Q: What surface of the target does this nanobody cover?

A: The target is the penicillinase repressor from Enterococcus. The nanobody lies along its beta strands and reaches onto the neighbouring helices. All structures and binding outcomes here come from computation, and none has been measured.

Q: The target sequence is: MRSLTRKELEILSVFWKNPTKELYVKDVIQSATKLNKNTVPVVIKKLADEGFLKPSSVQKVGKTFAQYYLANVSEDEYIASQFSRKGRQNLFAAFIQKDAKKEELEDLAELLQKKLEQLNEE

The starting nanobody, numbered sequentially rather than by an antibody scheme, is: EVQLVESGGGLVQPGGSLRLSCAASGFTFGLKSIIGWVRRAPGKGEELVARILPFIGTTSYADSVKGRFTISADISKNTAYLQMNSLRVEDTAVYYCARLIFDVDTGSFNVDYWGQGTLVTVSS

Predicted structure:
């Protein structure tokens, strides 16, 4: 799953705020007030073509038939997909070195010891 | 000139089936062509019940007809079809074939050309 741009994440975040509510272009423009309104439609189409959004219903709005969308990838699924094995190792190392409290380190040490004992059986 | 000519409408009992045809002329189904069926019941608005990109084969349906209606296309005949099964009284409407244009800027389908419409009446 590719990394999204800031504009793409801002738009997808509008859908993640209410994941069961389908939205069309105008709804997203109203919510994504930091983006140029001309950018939003193009990014929505790109996100839908790439499977981050899915088309849902089509409803009559004025004289046309508006395409509504839902998020097809949850925020958690996206975030999880951005970590490589190396990236996860680097984050754990930084947490241990810079952020972890003593109690957290003691808990992690116990977990690691149990896992290493498990692996020595194989 | 662009024309869309519907056929296959008529009177049918509830639970019955009909197949609508839409013969296109004045243009050939291409890679980006979108053909749809719009229905209008008396005193009600318009509903886009199905659409197809004939060349790609992608289809989409309104929830009201999903599982009962099937849209298809025959590129060699430049014709789209709507197979309507398990018909209900509420499916009674004039059915229009339409050539659609998706406007990315509004996120909406505009009807470029309308057919003349064919009446489908579902009653006992």
């Amino acid at each position: 799953m590719r990394s999204l741009t800031r504009k793409e994440l801002e738009i997808l975040s509008v859908f993640w705020k209410n994941p069961t509510k389908e939205l069309y272009v105008k709804d997203v423009i109203q919510s994504a007030t930091k983006l140029n309104k001309n950018t939003v439609p193009v990014v929505i189409k790109k996100l839908a073509d790439e499977g981050f959004l899915k088309p849902s219903s089509v409803q009559k709005v004025g004289k046309t038939f508006a395409q509504y969308y839902l998020a097809n990838v949850s925020e958690d699924e996206y975030i999880a997909s951005q970590f490589s094995r190396k990236g996860r190792q680097n984050l754990f190392a930084a947490f241990i070195q810079k952020d972890a409290k003593k109690e957290e380190l003691e808990d992690l040490a116990e977990l690691l010891q149990k896992k290493l004992e498990q692996l020595n059986e194989e | 000139e662009v024309q869309l000519v519907e056929s296959g409408g008529g009177l049918v009992q509830p639970g019955g089936s009909l197949r609508l045809s839409c013969a296109a002329s004045g243009f050939t189904f291409g890679l980006k062509s979108i053909i749809g069926w719009v229905r209008r019941a008396p005193g009600k608005g318009e509903e886009l019940v199905a659409r197809i990109l004939p060349f790609i084969g992608t289809t989409s349906y309104a929830d009201s007809v999903k599982g009962r209606f099937t849209i298809s296309a025959d590129i060699s005949k430049n014709t789209a079809y709507l197979q309507m099964n398990s018909l209900r009284v509420e499916d009674t409407a004039v059915y229009y074939c339409a050539r659609l244009i998706f406007d990315v800027d509004t996120g909406s389908f505009n009807v470029d050309y309308w057919g003349q419409g064919t009446l489908v009446t579902v009653s006992s």

How do they meet?

A: In the binder's CDR3, G107 and F109 form backbone hydrogen bonds with target Q67 and F65, while V104 rests on target P41. CDR2 residue R51 hydrogen-bonds to target Q67. Framework residues V38, E46 and L48 gather around target F65, and E46 forms a salt bridge with target K60.

Q: Call the best design so far the parent. How does a candidate with R51W in CDR2 and N110Y in CDR3 compare?

A: It is expected to bind about as well, so the parent stays. Tryptophan keeps the hydrogen bond to target Q67 and packs against target P55 and Q67, while either residue at 110 only grazes target T64. The added packing brings the pair no evident benefit.

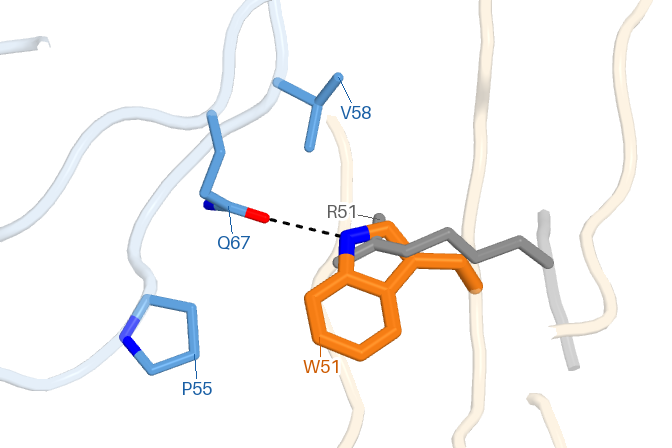
R51W beside target P55, V58 and Q67, with the old side chain gray, the new one orange and target residues blue. Throughout, dashed lines are the polar contacts of just the one model drawn; the text goes by what most predictions agree on, which may be fewer bonds.

Q: What about F102Y in CDR3?

A: A weaker binder is expected. Phenylalanine brushes target Q67 and Y69, tyrosine brushes only Y69, and binder V104 loses its packing on target P41. The added hydroxyl may nudge the loop out of position.

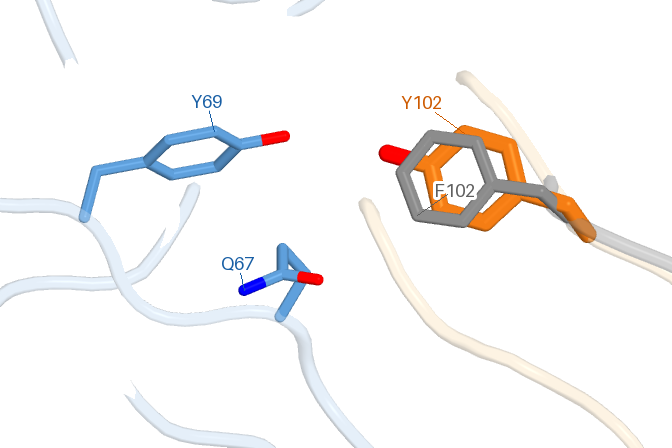
F102Y with target Q67 and Y69.

Q: And T106R, further along that loop?

A: This candidate is expected to be a stronger binder and becomes the parent. Both residues make only glancing contact with target Y24 and V25, so the contacts don't explain the gain.

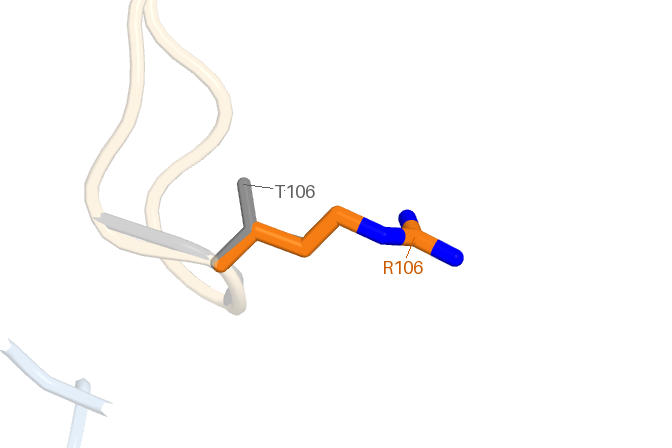
T106R, with no target residue near enough to draw.

Q: How do D105W and G107E fare together in CDR3?

A: They are expected to give a far weaker binder. Tryptophan packs on target N38 and V42, where aspartate made little contact with the target. Glutamate keeps the backbone bond to target Q67, presses on target V25 and Y69, and hydrogen-bonds to Y69. However, binder L48, F102 and V104 lose their packing on target V58, Q67 and K45, respectively. The new bulk may displace them, though neither substitution can be blamed alone.

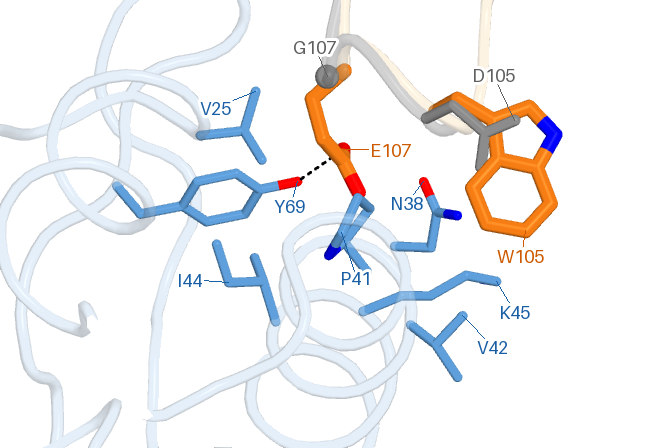
D105W and G107E with target V25, N38, P41, V42 and Y69.

Q: What if G107E comes with F109Y instead?

A: Again the expectation is a far weaker binder. The parent's residues pair with the target backbone, but this candidate has no reliable predicted placement, so its contacts can't be read. The shared G107E is a reasonable suspect.

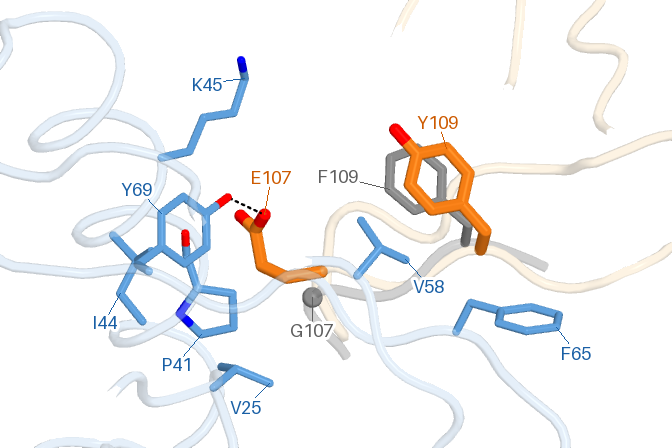
G107E and F109Y with target V25, P41, V58, F65 and Y69.

Q: What does F109W do alone?

A: Predicted binding is essentially unchanged. Tryptophan preserves the packing on target V58 and the backbone bond to target F65, and adds a hydrogen bond to target Q67. Other contacts are traded, with binder F102 replacing V104 against target K45. The larger ring seems tolerated, but the parent keeps phenylalanine.

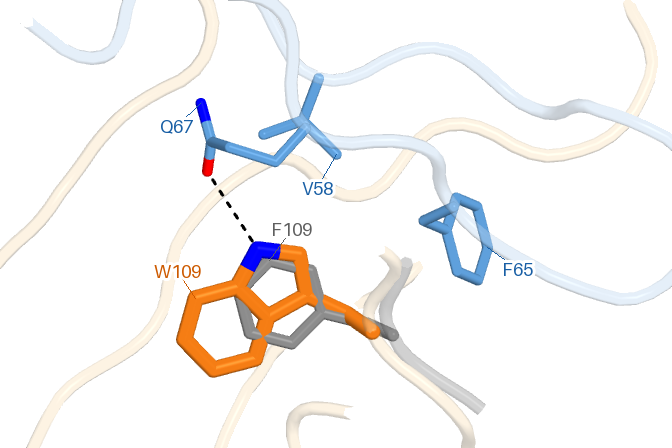
F109W with target V58, F65 and Q67.

Q: How about F55R in CDR2 with D105Y in CDR3?

A: A stronger binder is expected, and both substitutions carry forward. Aspartate only skims target V25 and P41, whereas tyrosine settles against target V42. Binder position 55 has no persistent contact either way. An aromatic ring covering a hydrophobic helix residue plausibly helps, but the two effects aren't separated.

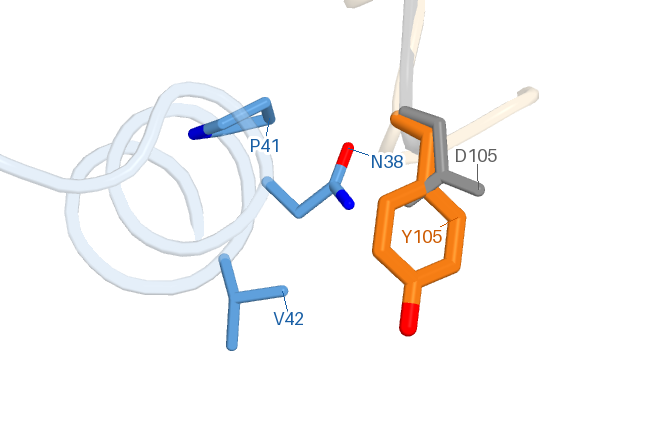
D105Y with target N38, P41 and V42.

Q: And S108M in CDR3?

A: That is expected to be a weaker binder. Methionine spreads over target Y24, V61, T64, F65 and A66 but gives up serine's hydrogen bond to T64. A small polar group apparently suits this spot better than broad packing.

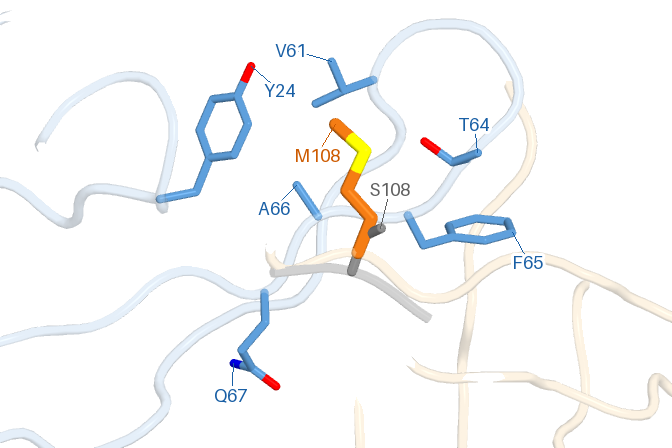
S108M with target Y24, V61, T64, F65 and A66.

Q: What happens with S33T in CDR1?

A: Expected binding stays level, and the parent is retained. Neither residue steadily touches the target, which may be why an extra methyl group matters little.

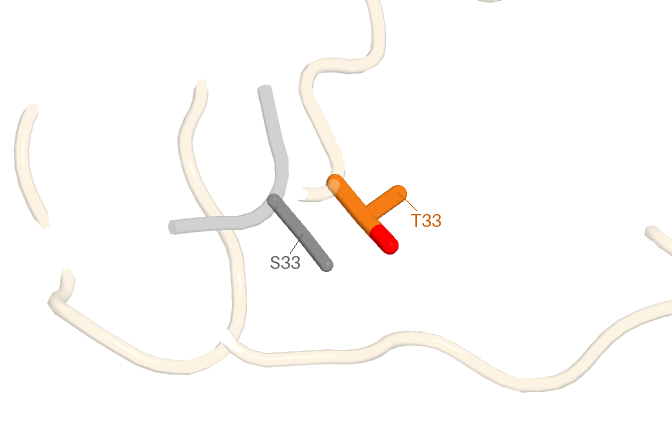
S33T, with no target residue close enough to show.

Q: What about G107V in CDR3?

A: The candidate is expected to be a far weaker binder. Valine retains the backbone bond and packs against target V25, P41, Q67 and Y69, yet binder F102 and Y105 lose their packing on target Q67 and V42. Together with the glutamate candidates, this suggests that a side chain here keeps the loop from seating properly.

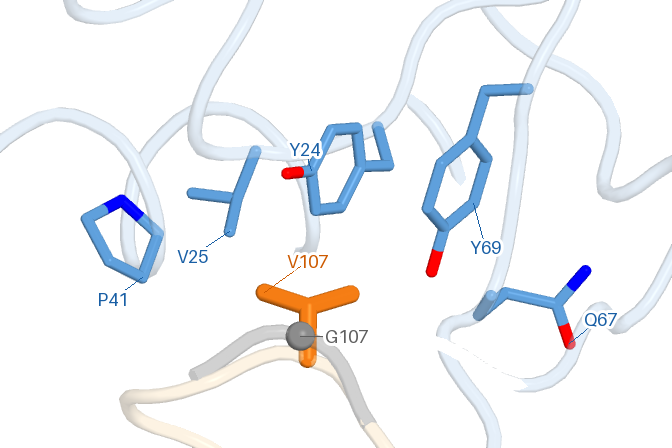
G107V with target Y24, V25, P41, Q67 and Y69.

Q: And V104P with Y105D, in the same loop?

A: A far weaker binder is expected here too. The parent's valine packs on target V42 and K45, and its tyrosine on V42, while their replacements hardly reach the target. Binder S108 also loses its bond to target T64. Lost hydrophobic cover and proline's constrained backbone could both contribute.

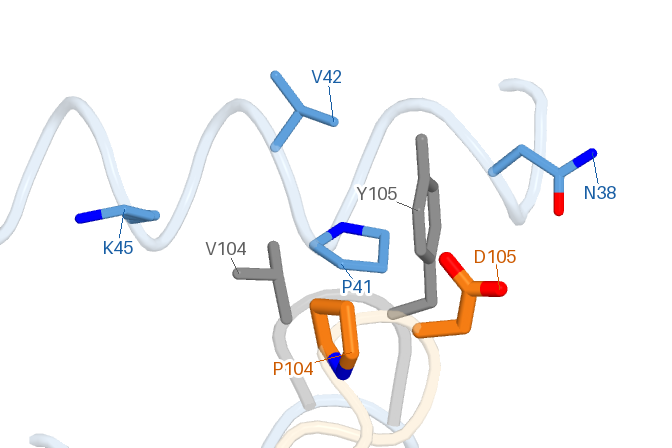
V104P and Y105D with target N38, P41, V42 and K45.

Q: How does L53E in CDR2 do?

A: It is expected to make a stronger binder, which becomes the parent. Neither residue contacts the target steadily, but binder T58 now packs on target P55, and binder S60 hydrogen-bonds to target Q67 and the backbone of target S56. The effect may be indirect, through how CDR2 sits.

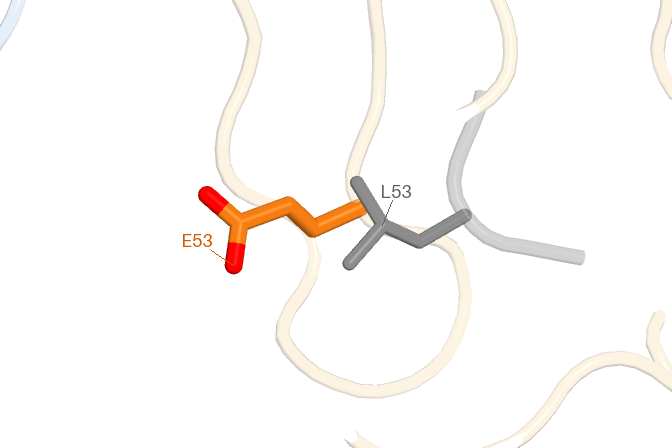
L53E, with no target residue within drawing range.

Q: What about L100D, near the start of CDR3?

A: The expectation is a far weaker binder. This position also lacks steady target contact before and after, yet binder T58, S60 and Y61 lose contacts with target P55, S56 and V58, respectively. Leucine may support the nanobody's own structure in a way a charged residue cannot.

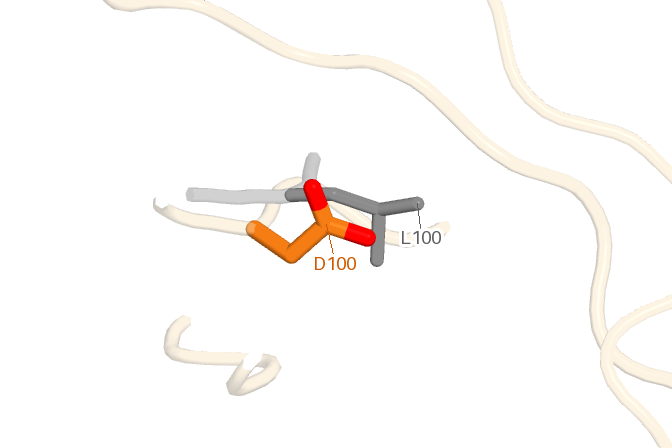
L100D, with no target residue near enough to appear.

Q: And N110G in CDR3?

A: It is predicted to bind much like the parent and isn't kept. Only a faint touch on target T64 disappears, so this side chain probably contributes little.

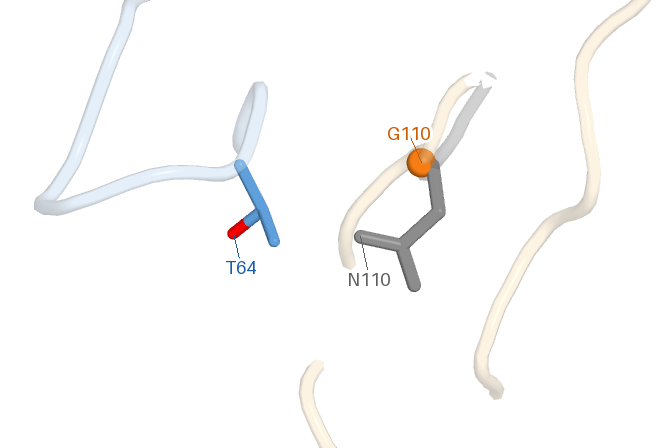
N110G with target T64.

Q: What does R51G do in CDR2?

A: It gives what is expected to be a weaker binder. The hydrogen bond to target Q67 goes, as do contacts from binder T58, S60 and Y61 to the target strand. Since tryptophan kept that bond, a large hydrogen-bond donor here may steady the region.

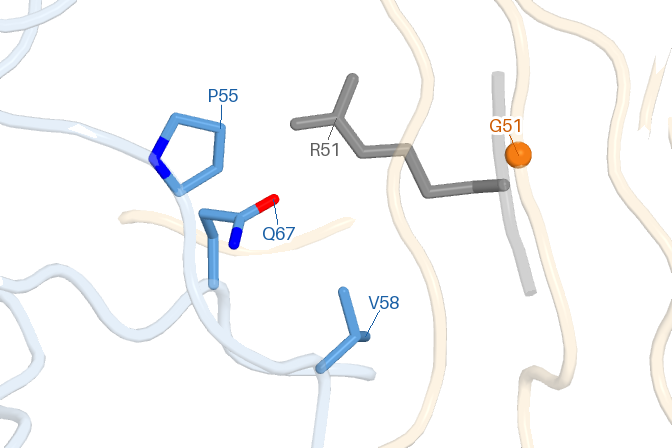
R51G with target P55, V58 and Q67.

Q: How about L31I in CDR1 with R106T in CDR3?

A: Expected binding is about the same, and the parent stands. Position 31 makes no lasting contact either way. Threonine loses the backbone hydrogen bond that R106 makes to target Y24 in this parent, while binder V104 gains packing on target P41. Arginine's earlier advantage may depend on context, or L31I may offset its loss.

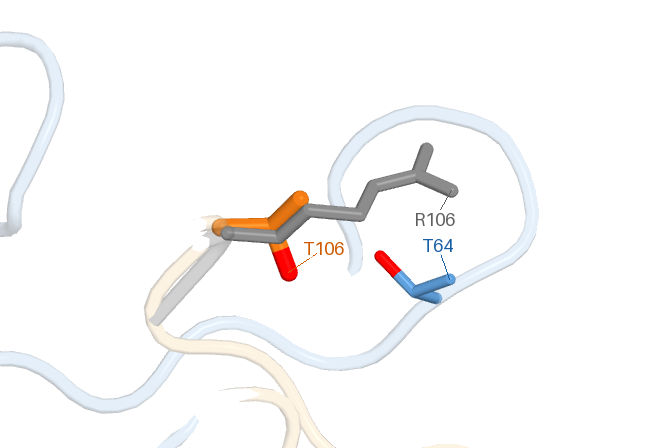
R106T with target T64.

Q: Which design comes out best overall?

A: The one carrying L53E, F55R, D105Y and T106R, which is expected to be a far stronger binder than the start and has a confidently predicted interface. Its sequence is: EVQLVESGGGLVQPGGSLRLSCAASGFTFGLKSIIGWVRRAPGKGEELVARIEPRIGTTSYADSVKGRFTISADISKNTAYLQMNSLRVEDTAVYYCARLIFDVYRGSFNVDYWGQGTLVTVSS

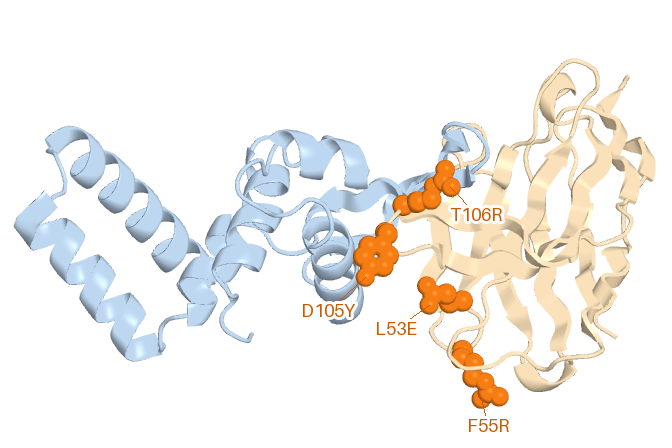
The whole final complex, with the target pale blue, the binder pale orange and side chains that differ from the start as orange spheres.

Q: So what does this target want from a binder?

A: The predictions favor a CDR3 that pairs its backbone with target F65 and Q67, using glycine at 107, a small hydrogen-bonding residue at 108, and phenylalanine or tryptophan at 109. Hydrophobic or aromatic side chains at binder 102, 104 and 105 cover the target helix at V42 and K45.

Along the strands, they favor binder V38 and L48 against target F65, a large donor at binder 51 for target Q67, and binder T58, S60 and Y61 beside target P55 to V58. Binder E46 and K66 add salt bridges to target K60 and E22. Away from direct contact, glutamate is preferred to leucine at binder 53, and leucine to aspartate at 100.

They disfavor added bulk at binder 107 or 108, tyrosine at 102, glycine at 51, and stripping the packing from 104 and 105 together. Extra contacts at one position are a poor guide when the neighbours lose theirs.